Mutating a minibinder against an ACT domain-containing protein

The target is an ACT domain-containing protein from Nitrososphaerota: MFPTTTSVPQAIKEILSSNNLYLQALLSGIANYTALAQKIKPDIEKITASKVNVGTIVVAIKRLVDNLQNDEGIQNNHTVTNAHPIIEGARMSLTGNIIDIDFNESKFDQLSYIFDQLLEREINYSYNLFQTDKQIRLLVDDDKEVRNIVATASKKFDGRIKGGLSKITITIPSILNEINNNTYYNFISSVSNMIYNSRIHVQDAFFTPNEIVLILDDKDAARAYELLRAKITK

The starting binder is: MEPKSKAQIKKRMGVMLRQALKYSEAQVAEFNEFVDAIDLDAANAQFERAYRINIFNNGDPAPLLEPVEGLLARFRAWKAKEAS

This is the structural model for those sequences.
């Protein structure tokens, strides 16, 4: 027989999973448990289809928070790093000296010119290519020969060049099994929040199931890398 | 895309094969023998196909592997038959 009622602990999990503000307040240690319990009591009673005392809700919230924080192996009830279980096993890299070339028209001729010149000169190259119907963005290493080719292409095809950039790549090997889970979306939100609160200018951000790529000014690169590394590696 | 000489094709393909597919010098040399064995129009068609795949692979070599390996397998079979 399938159960038709939800327990108080399960109802709390549902509410917190749909309202990250409550969860972050609890994990940071600024939440008044009784005030939160009173605020969510009507929603809990709707979900459980029963009357529930505020004291019962407070105890259930405390138990949930304790369990989340104990999974990090450190007895610190107020650290935000305890909220990111998908970050274990993540790898990060920082690559400096990146050029971004931006063409306002999405035509093969711009790409063909650049890559033909790279192949003609037998230049070892690495790149990221981003293309929409209206735009081509190509990110390449700022090597002297590569820079000269890109500069010529920019003049030939009326493109724009921006140098002085760095690339941070975050690789998350187990994220595919959890792509439809709030964990991945919470991680993206956390990364975005950290960058915003640190006043780091992000030129571009690209998100795939296995990879987050951030393009930013060289000036911010070391600080951004260390900030993210502190939150991502265990 | 402008037609290229066989020398130009071999030079460019060599870079793509080494960078994307991690081919050895011997494997590149075998591909160069293939280029020398086909006519220039066919060589340009094969180069343009590989070149477009290479540009759009964005660091994933898998789409380039099958077309190149298929061509080399057929070339090896042809050489073995002619040598007998």
């Amino acid at each position: 027989m399938f159960p038709t009622t939800t327990s108080v602990p399960q109802a709390i999990k549902e509410i917190l999973s749909s309202n990250n503000l409550y969860l972050q307040a609890l994990l940071s240690g600024i939440a008044n448990y009784t005030a939160l319990a009173q605020k969510i009591k009507p929603d809990i009673e709707k979900i459980t289809a029963s009357k529930v005392n505020v004291g019962t809700i407070v105890v259930a919230i405390k138990r949930l928070v304790d369990n989340l924080q104990n999974d990090e192996g450190i007895q610190n009830n107020h650290t935000v790093t305890n909220a990111h279980p998908i970050i274990e096993g993540a790898r990060m890299s920082l690559t400096g000296n990146i050029i971004d070339i931006d063409f306002n028209e999405s035509k093969f001729d711009q790409l063909s010119y650049i890559f033909d010149q790279l192949l003609e000169r037998e230049i070892n190259y690495s790149y990221n290519l981003f293309q929409t119907d209206k735009q081509i963005r190509l990110l390449v290493d700022d090597d002297k020969e590569v820079r000269n080719i890109v500069a010529t292409a920019s003049k030939k095809f009326d493109g724009r060049i921006k140098g002085g950039l760095s690339k941070i790549t975050i690789t998350i090997p187990s994220i595919l099994n959890e792509i439809n889970n709030n964990t991945y979306y919470n991680f993206i939100s956390s990364v975005s929040n950290m960058i915003y609160n640190s006043r780091i200018h992000v030129q571009d951000a690209f998100f795939t199931p296995n990879e987050i790529v951030l393009i930013l000014d060289d000036k911010d690169a070391a600080r951004a890398y260390e900030l993210l590394r502190a939150k991502i590696t265990k | 895309m402008e037609p290229k000489s066989k020398a130009q094709i071999k030079k460019r393909m060599g870079v793509m094969l080494r960078q994307a597919l991690k081919y050895s010098e011997a494997q590149v040399a075998e591909f160069n023998e293939f280029v020398d064995a086909i006519d220039l129009d066919a060589a340009n068609a094969q180069f343009e196909r590989a070149y477009r795949i290479n540009i759009f692979n964005n660091g994933d070599p898998a789409p380039l592997l099958e077309p190149v390996e298929g061509l080399l397998a057929r070339f090896r079979a042809w050489k073995a038959k002619e040598a007998s």

All structures and binding effects here are predicted rather than measured, and could be mistaken.

Problem: The starting binder is the first baseline. This design puts glutamine in place of Lys4, a loop residue salt-bridged to target Asp116, and asparagine in place of Gln19, which hydrogen-bonds to the target's Ile123 backbone and rests against Asn124 and Tyr125. What does this do to the strength of the complex?

Solution: It weakens it in the prediction, leaving no reliable binding mode. Either the lost charge or the shorter reach could be responsible.

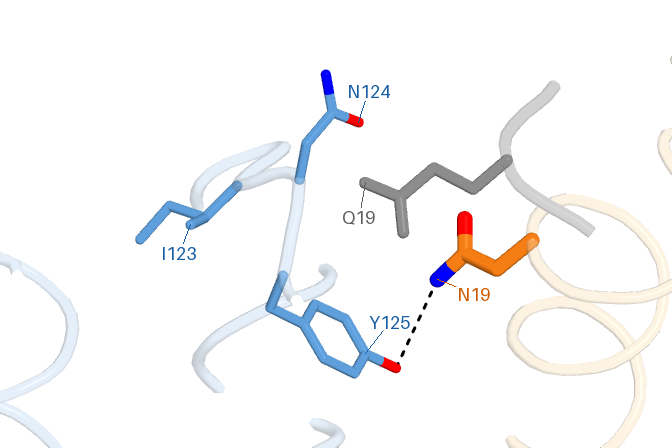
Asparagine (orange) in place of Gln19 (gray), with target Ile123, Asn124 and Tyr125 in blue. Throughout, dashed lines are the polar contacts of just the one model drawn; the text follows the consensus of the predictions, so the two can differ.

Problem: This design has isoleucine in place of Lys4 and glycine in place of Ile55, which sits in helix 3 against target Phe108, Leu111 and Phe115. Compared with the baseline, has binding improved?

Solution: No, predicted binding declines, and the binder's placement is uncertain. Glycine probably leaves a hydrophobic gap and loosens the helix, though the Asp116 salt bridge is also forfeited.

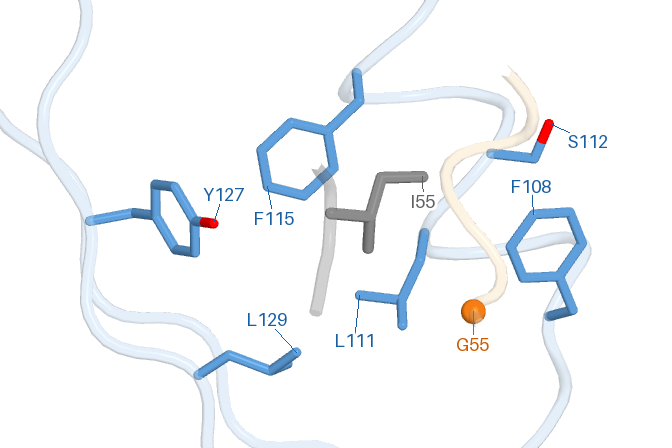
Glycine in place of Ile55, overlaid on the baseline near target Phe108, Leu111 and Phe115.

Problem: Binder Arg52 lies against target Phe108, while Asn54 hydrogen-bonds to Tyr125 and, through its backbone, Tyr127. Is binding worse or better with leucine in place of Arg52 and aspartate in place of Asn54?

Solution: Worse, as modelled, with no dependable arrangement. Aspartate cannot donate a side-chain hydrogen bond, and both mutations make the binder more negative, which may suit this acidic site poorly.

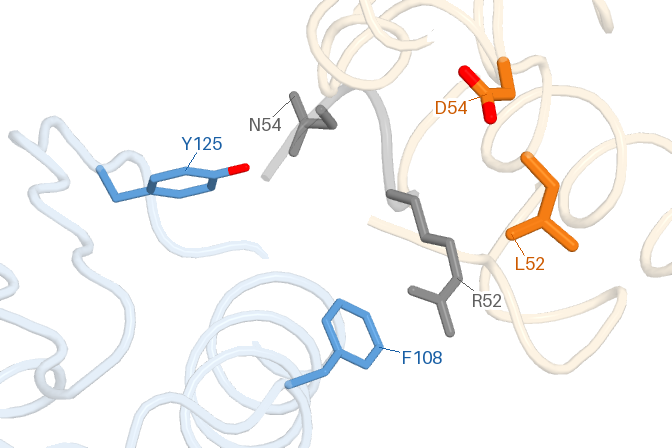
Leucine and aspartate in place of Arg52 and Asn54, overlaid near target Phe108 and Tyr125.

Problem: Binder Lys11 touches target Glu122 and hydrogen-bonds to Glu120's backbone, Phe56 nestles against Phe108, Leu111 and Leu129, and Asn57 grazes Tyr127. What do histidine in place of Lys11, tryptophan in place of Phe56 and isoleucine in place of Asn57 do to the complex?

Solution: They are predicted to weaken it, and no clear docking emerges. Tryptophan may be too bulky, or histidine too short and weakly charged.

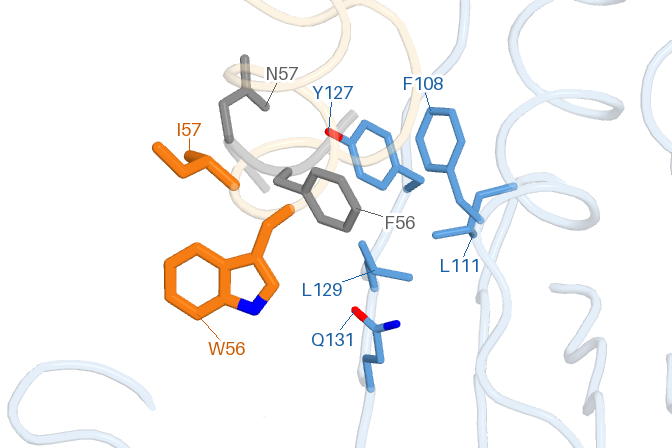
Tryptophan and isoleucine in place of Phe56 and Asn57, overlaid near target Phe108, Tyr127 and Leu129.

Problem: Binder Arg12, in helix 1, lies over target Leu119 and salt-bridges Asp116 and Glu120. With asparagine in place of Arg12 and threonine in place of Asn54, the partner of target Tyr125, does binding improve on the baseline?

Solution: No, computed binding declines, without a settled position. Asparagine cannot form those salt bridges, and threonine may fall short of Tyr125.

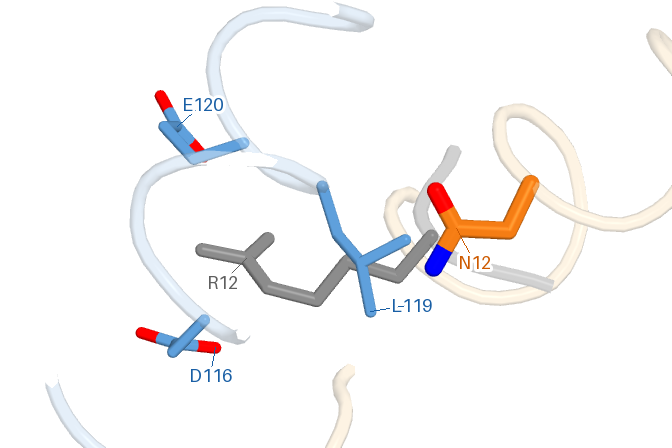
Asparagine in place of Arg12, overlaid near target Asp116, Leu119 and Glu120.

Problem: This design has tyrosine in place of the salt-bridging Arg12, methionine in place of Arg18, which brushes target Glu122, and aspartate in place of Asn58, a loop residue hydrogen-bonded to target Tyr127 and Leu129. Is binding worse or better?

Solution: Worse, by prediction, and the complex is poorly defined. Removing two positive charges and adding a negative one plausibly reduces attraction to the target's carboxylates.

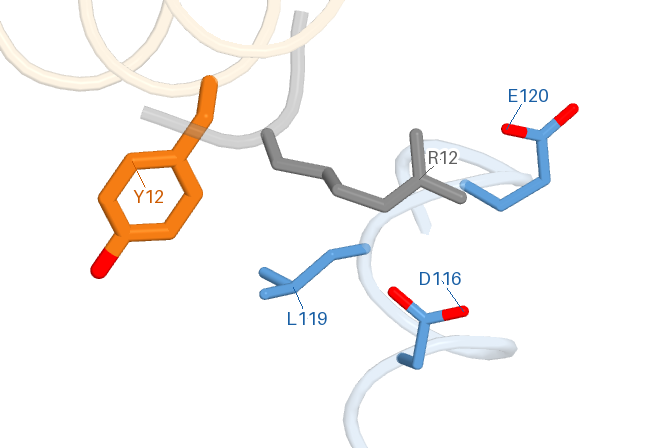
Tyrosine in place of Arg12, overlaid near target Asp116, Leu119 and Glu120.

Problem: Binder Tyr51 spans target Phe108, Ser112, Phe115, Asp116 and Leu119, with hydrogen bonds to that helix's backbone. Phe56 meets Phe108, Leu111 and Leu129. What do leucine in place of Tyr51 and tyrosine in place of Phe56 do to the complex?

Solution: They greatly strengthen it in the prediction, and this becomes the baseline. Tyr56 keeps the hydrophobic contacts and adds a hydrogen bond to target Gln131. Leu51 touches only Ser112, but binder Phe47 now reaches Leu119, and Asn58 leans on Tyr127 while losing its bond to Leu129. The new hydroxyl may anchor the binder, or the smaller leucine may let it seat better; the credit cannot be divided.

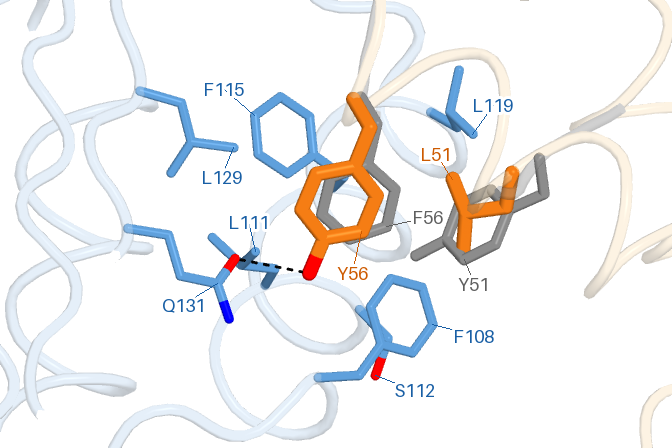
Leucine and tyrosine in place of Tyr51 and Phe56, with target Phe108, Ser112, Leu129 and Gln131.

Problem: This design has asparagine in place of Lys4, the partner of target Asp116, and phenylalanine in place of Tyr56, the partner of target Gln131. Has binding improved over the baseline?

Solution: No, predicted binding declines sharply, with no trustworthy docking. Losing the salt bridge, the hydroxyl or both could explain it.

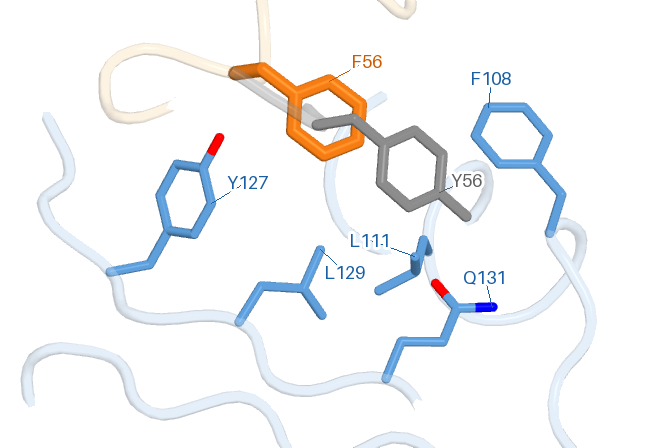
Phenylalanine in place of Tyr56, overlaid near target Phe108, Leu129 and Gln131.

Problem: Binder Gln19 now only skims target Ile123 and Asn124, while Pro3 and Leu71 make no lasting target contact. Is binding worse or better with arginine in place of Pro3, arginine in place of Gln19 and asparagine in place of Leu71?

Solution: Better, as computed, and all three enter the baseline. Arg19 hydrogen-bonds to Asn124 and the backbones of Glu122 and Ile123; its long, donor-rich side chain seems suited to this target loop. Binder Lys11 gains a salt bridge to Glu120 and Met1 meets Ser112, while Phe47 leaves Leu119. Arg3 and Asn71 make no steady contact but could contribute indirectly.

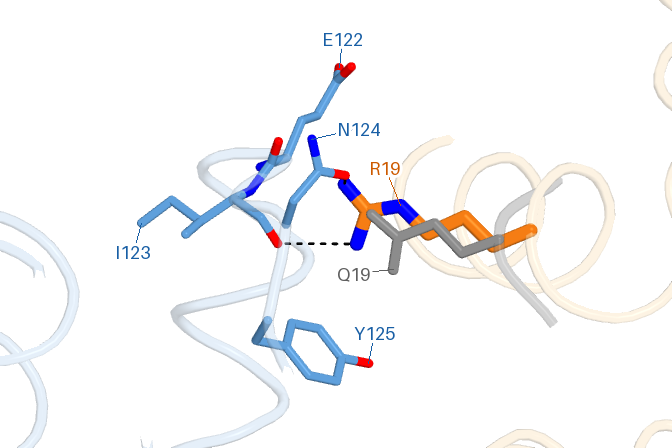
Arginine in place of Gln19, with target Glu122, Ile123 and Asn124.

Problem: Neither the binder's loop residue Lys22 nor Ala45 in helix 3 steadily touches the target. What do glycine in place of Lys22 and leucine in place of Ala45 do to the complex?

Solution: They severely weaken it in the model, leaving its arrangement uncertain. The contacts do not explain this; the binder's own fold may be disturbed.

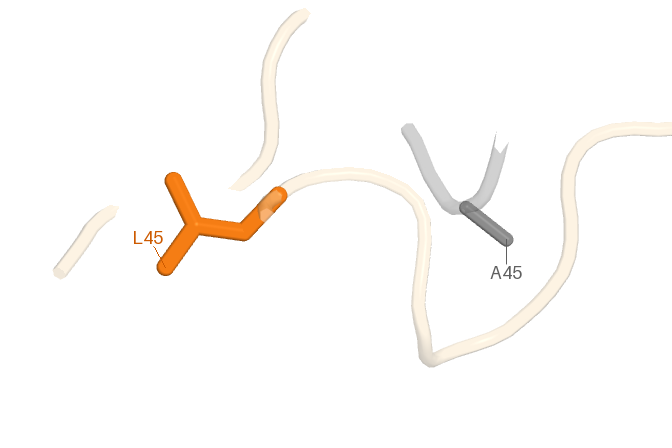
Leucine in place of Ala45, overlaid on the baseline, with no target residue close enough to draw.

Problem: Binder Arg19 holds the target's Glu122–Asn124 loop, and Tyr56 bonds to Gln131. Does a version with glutamine in place of Arg19 and phenylalanine in place of Tyr56 bind better than the baseline?

Solution: No, predicted binding declines steeply. The binder shifts, Gln19 finds no stable partner, and Asn58 loses Tyr127. Phe56 retains its hydrophobic neighbours but not Gln131, suggesting that the polar anchors together help fix the binder's position.

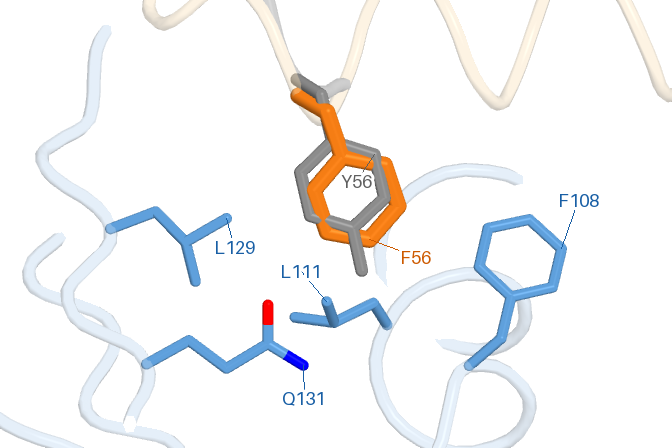
Phenylalanine in place of Tyr56, with target Phe108, Leu111, Leu129 and Gln131.

Problem: Binder Lys22 and Phe31 have no regular target contact, and Glu48 grazes target Phe108. Is binding worse or better with glycine in place of Lys22, tyrosine in place of Phe31 and lysine in place of Glu48?

Solution: Much worse, by prediction, with no convincing placement. Contacts again explain little. Both designs with Gly22 fare badly, but neither isolates it.

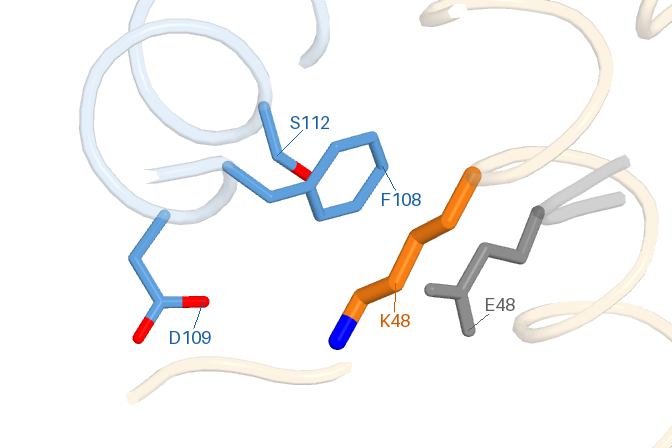
Lysine in place of Glu48, with target Phe108, Asp109 and Ser112.

Problem: In helix 1, binder Met16 covers target Leu119 and Arg19 bonds to the neighbouring target loop. What do glutamine in place of Met16 and leucine in place of Arg19 do to the complex?

Solution: They are predicted to weaken it greatly, and no firm binding mode appears. The likely mismatch is twofold: a polar group faces a hydrocarbon, and a hydrocarbon faces hydrogen-bond acceptors.

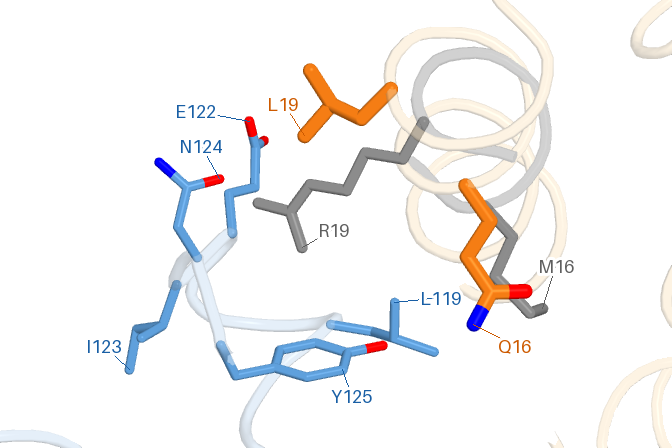
Glutamine and leucine in place of Met16 and Arg19, overlaid near target Leu119, Glu122 and Asn124.

Problem: This design has serine in place of Arg12, lysine in place of Arg19 and glutamate in place of Arg52. These arginines engage the target's Asp116–Glu120 stretch, its Glu122–Asn124 loop and Phe108, respectively. Has binding improved over the baseline?

Solution: No, modelled binding falls far, and the docking is unresolved. Serine cannot form salt bridges, lysine offers fewer hydrogen-bonding directions, and glutamate adds negative charge; any could contribute.

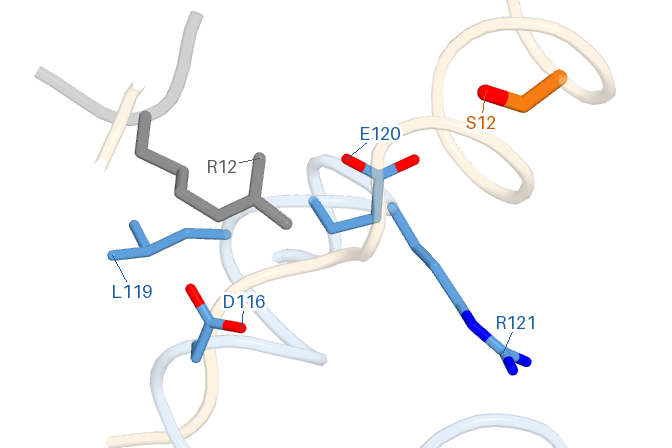
Serine in place of Arg12, overlaid near target Asp116, Leu119 and Glu120.

Problem: Binder Lys11 binds target Glu120 and touches Glu122, while Leu51 now rests on Phe108 and Ser112. Is binding worse or better with arginine in place of Lys11 and isoleucine in place of Leu51?

Solution: Far worse, as computed. The binder moves, Arg11 only brushes Glu120, Ile51 only brushes Leu119, and Arg19 lets go of Glu122 and Asn124. Charge and hydrophobicity are preserved, so side-chain shape probably matters at one or both positions.

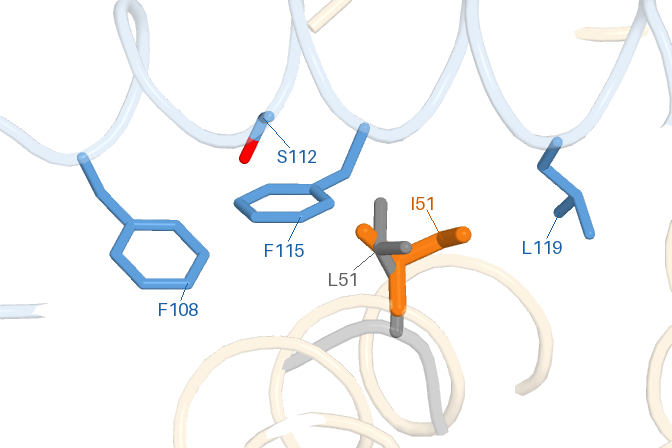
Isoleucine in place of Leu51, with target Phe108, Ser112, Phe115 and Leu119.

Problem: Binder Lys4 pairs with target Asp116, Met16 with Leu119, and Arg19 with the Glu122–Asn124 loop. What do glutamate in place of Lys4, arginine in place of Met16 and lysine in place of Arg19 do to the complex?

Solution: They weaken it drastically in the prediction, leaving no credible arrangement. Glu4 may repel Asp116, Arg16 brings charge to a hydrophobic contact, and Lys19 may not reproduce arginine's bonds.

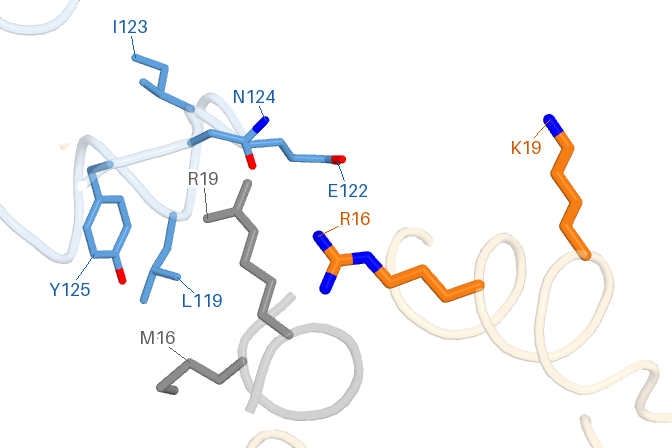
Arginine and lysine in place of Met16 and Arg19, overlaid near target Leu119, Glu122 and Asn124.

Problem: This design has arginine in place of Lys4 and lysine in place of Arg12, both salt-bridging positions, plus aspartate in place of Glu48, which skims target Phe108. Does it bind better than the baseline?

Solution: No, predicted binding declines. The salt bridges to Asp116 and Glu120 survive, and binder Met1 and Leu51 gain contacts with Asp116 and Phe115. However, Asp48 has no steady contact and Asn58 loses its bond to Tyr127's backbone. The contacts do not clearly explain the decline.

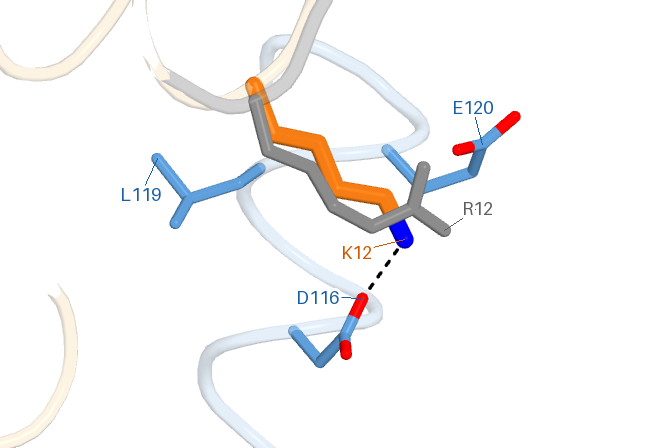
Lysine in place of Arg12, with target Asp116, Leu119 and Glu120.

The best design carries Arg3, Arg19, Leu51, Tyr56 and Asn71. It has a confidently modelled interface and is predicted to bind far better than the starting binder: MERKSKAQIKKRMGVMLRRALKYSEAQVAEFNEFVDAIDLDAANAQFERALRINIYNNGDPAPLLEPVEGNLARFRAWKAKEAS

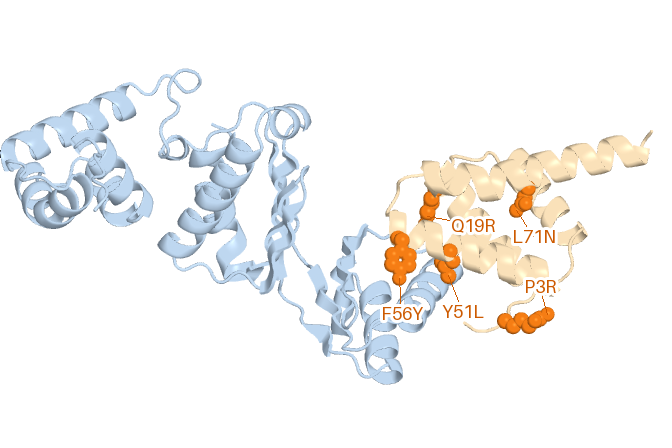
The final complex, with the target pale blue, the binder pale orange and the changed side chains as orange spheres.

For this target, the predictions favor hydrophobic packing bordered by polar anchors. Binder Leu51, Ile55 and Tyr56, with Arg52 alongside, cover the target patch of Phe108, Leu111, Phe115 and Leu129, while Val15 and Met16 cover Leu119. Positive side chains, specifically Lys4, Lys11 and Arg12, meet Asp116 and Glu120. Hydrogen bonds run from Arg19 to the Glu122–Asn124 loop, from Asn54 and Asn58 to the strand at Tyr125 and Tyr127, and from Tyr56 to Gln131.

The predictions discourage removing positive charge or adding negative charge near the acidic residues, putting polar side chains against Leu119, shrinking Ile55, and giving up Arg19 or the Tyr56 hydroxyl. Even conservative swaps and mutations away from the interface call for care. Every design changes several residues at once, so each single-position preference remains an inference.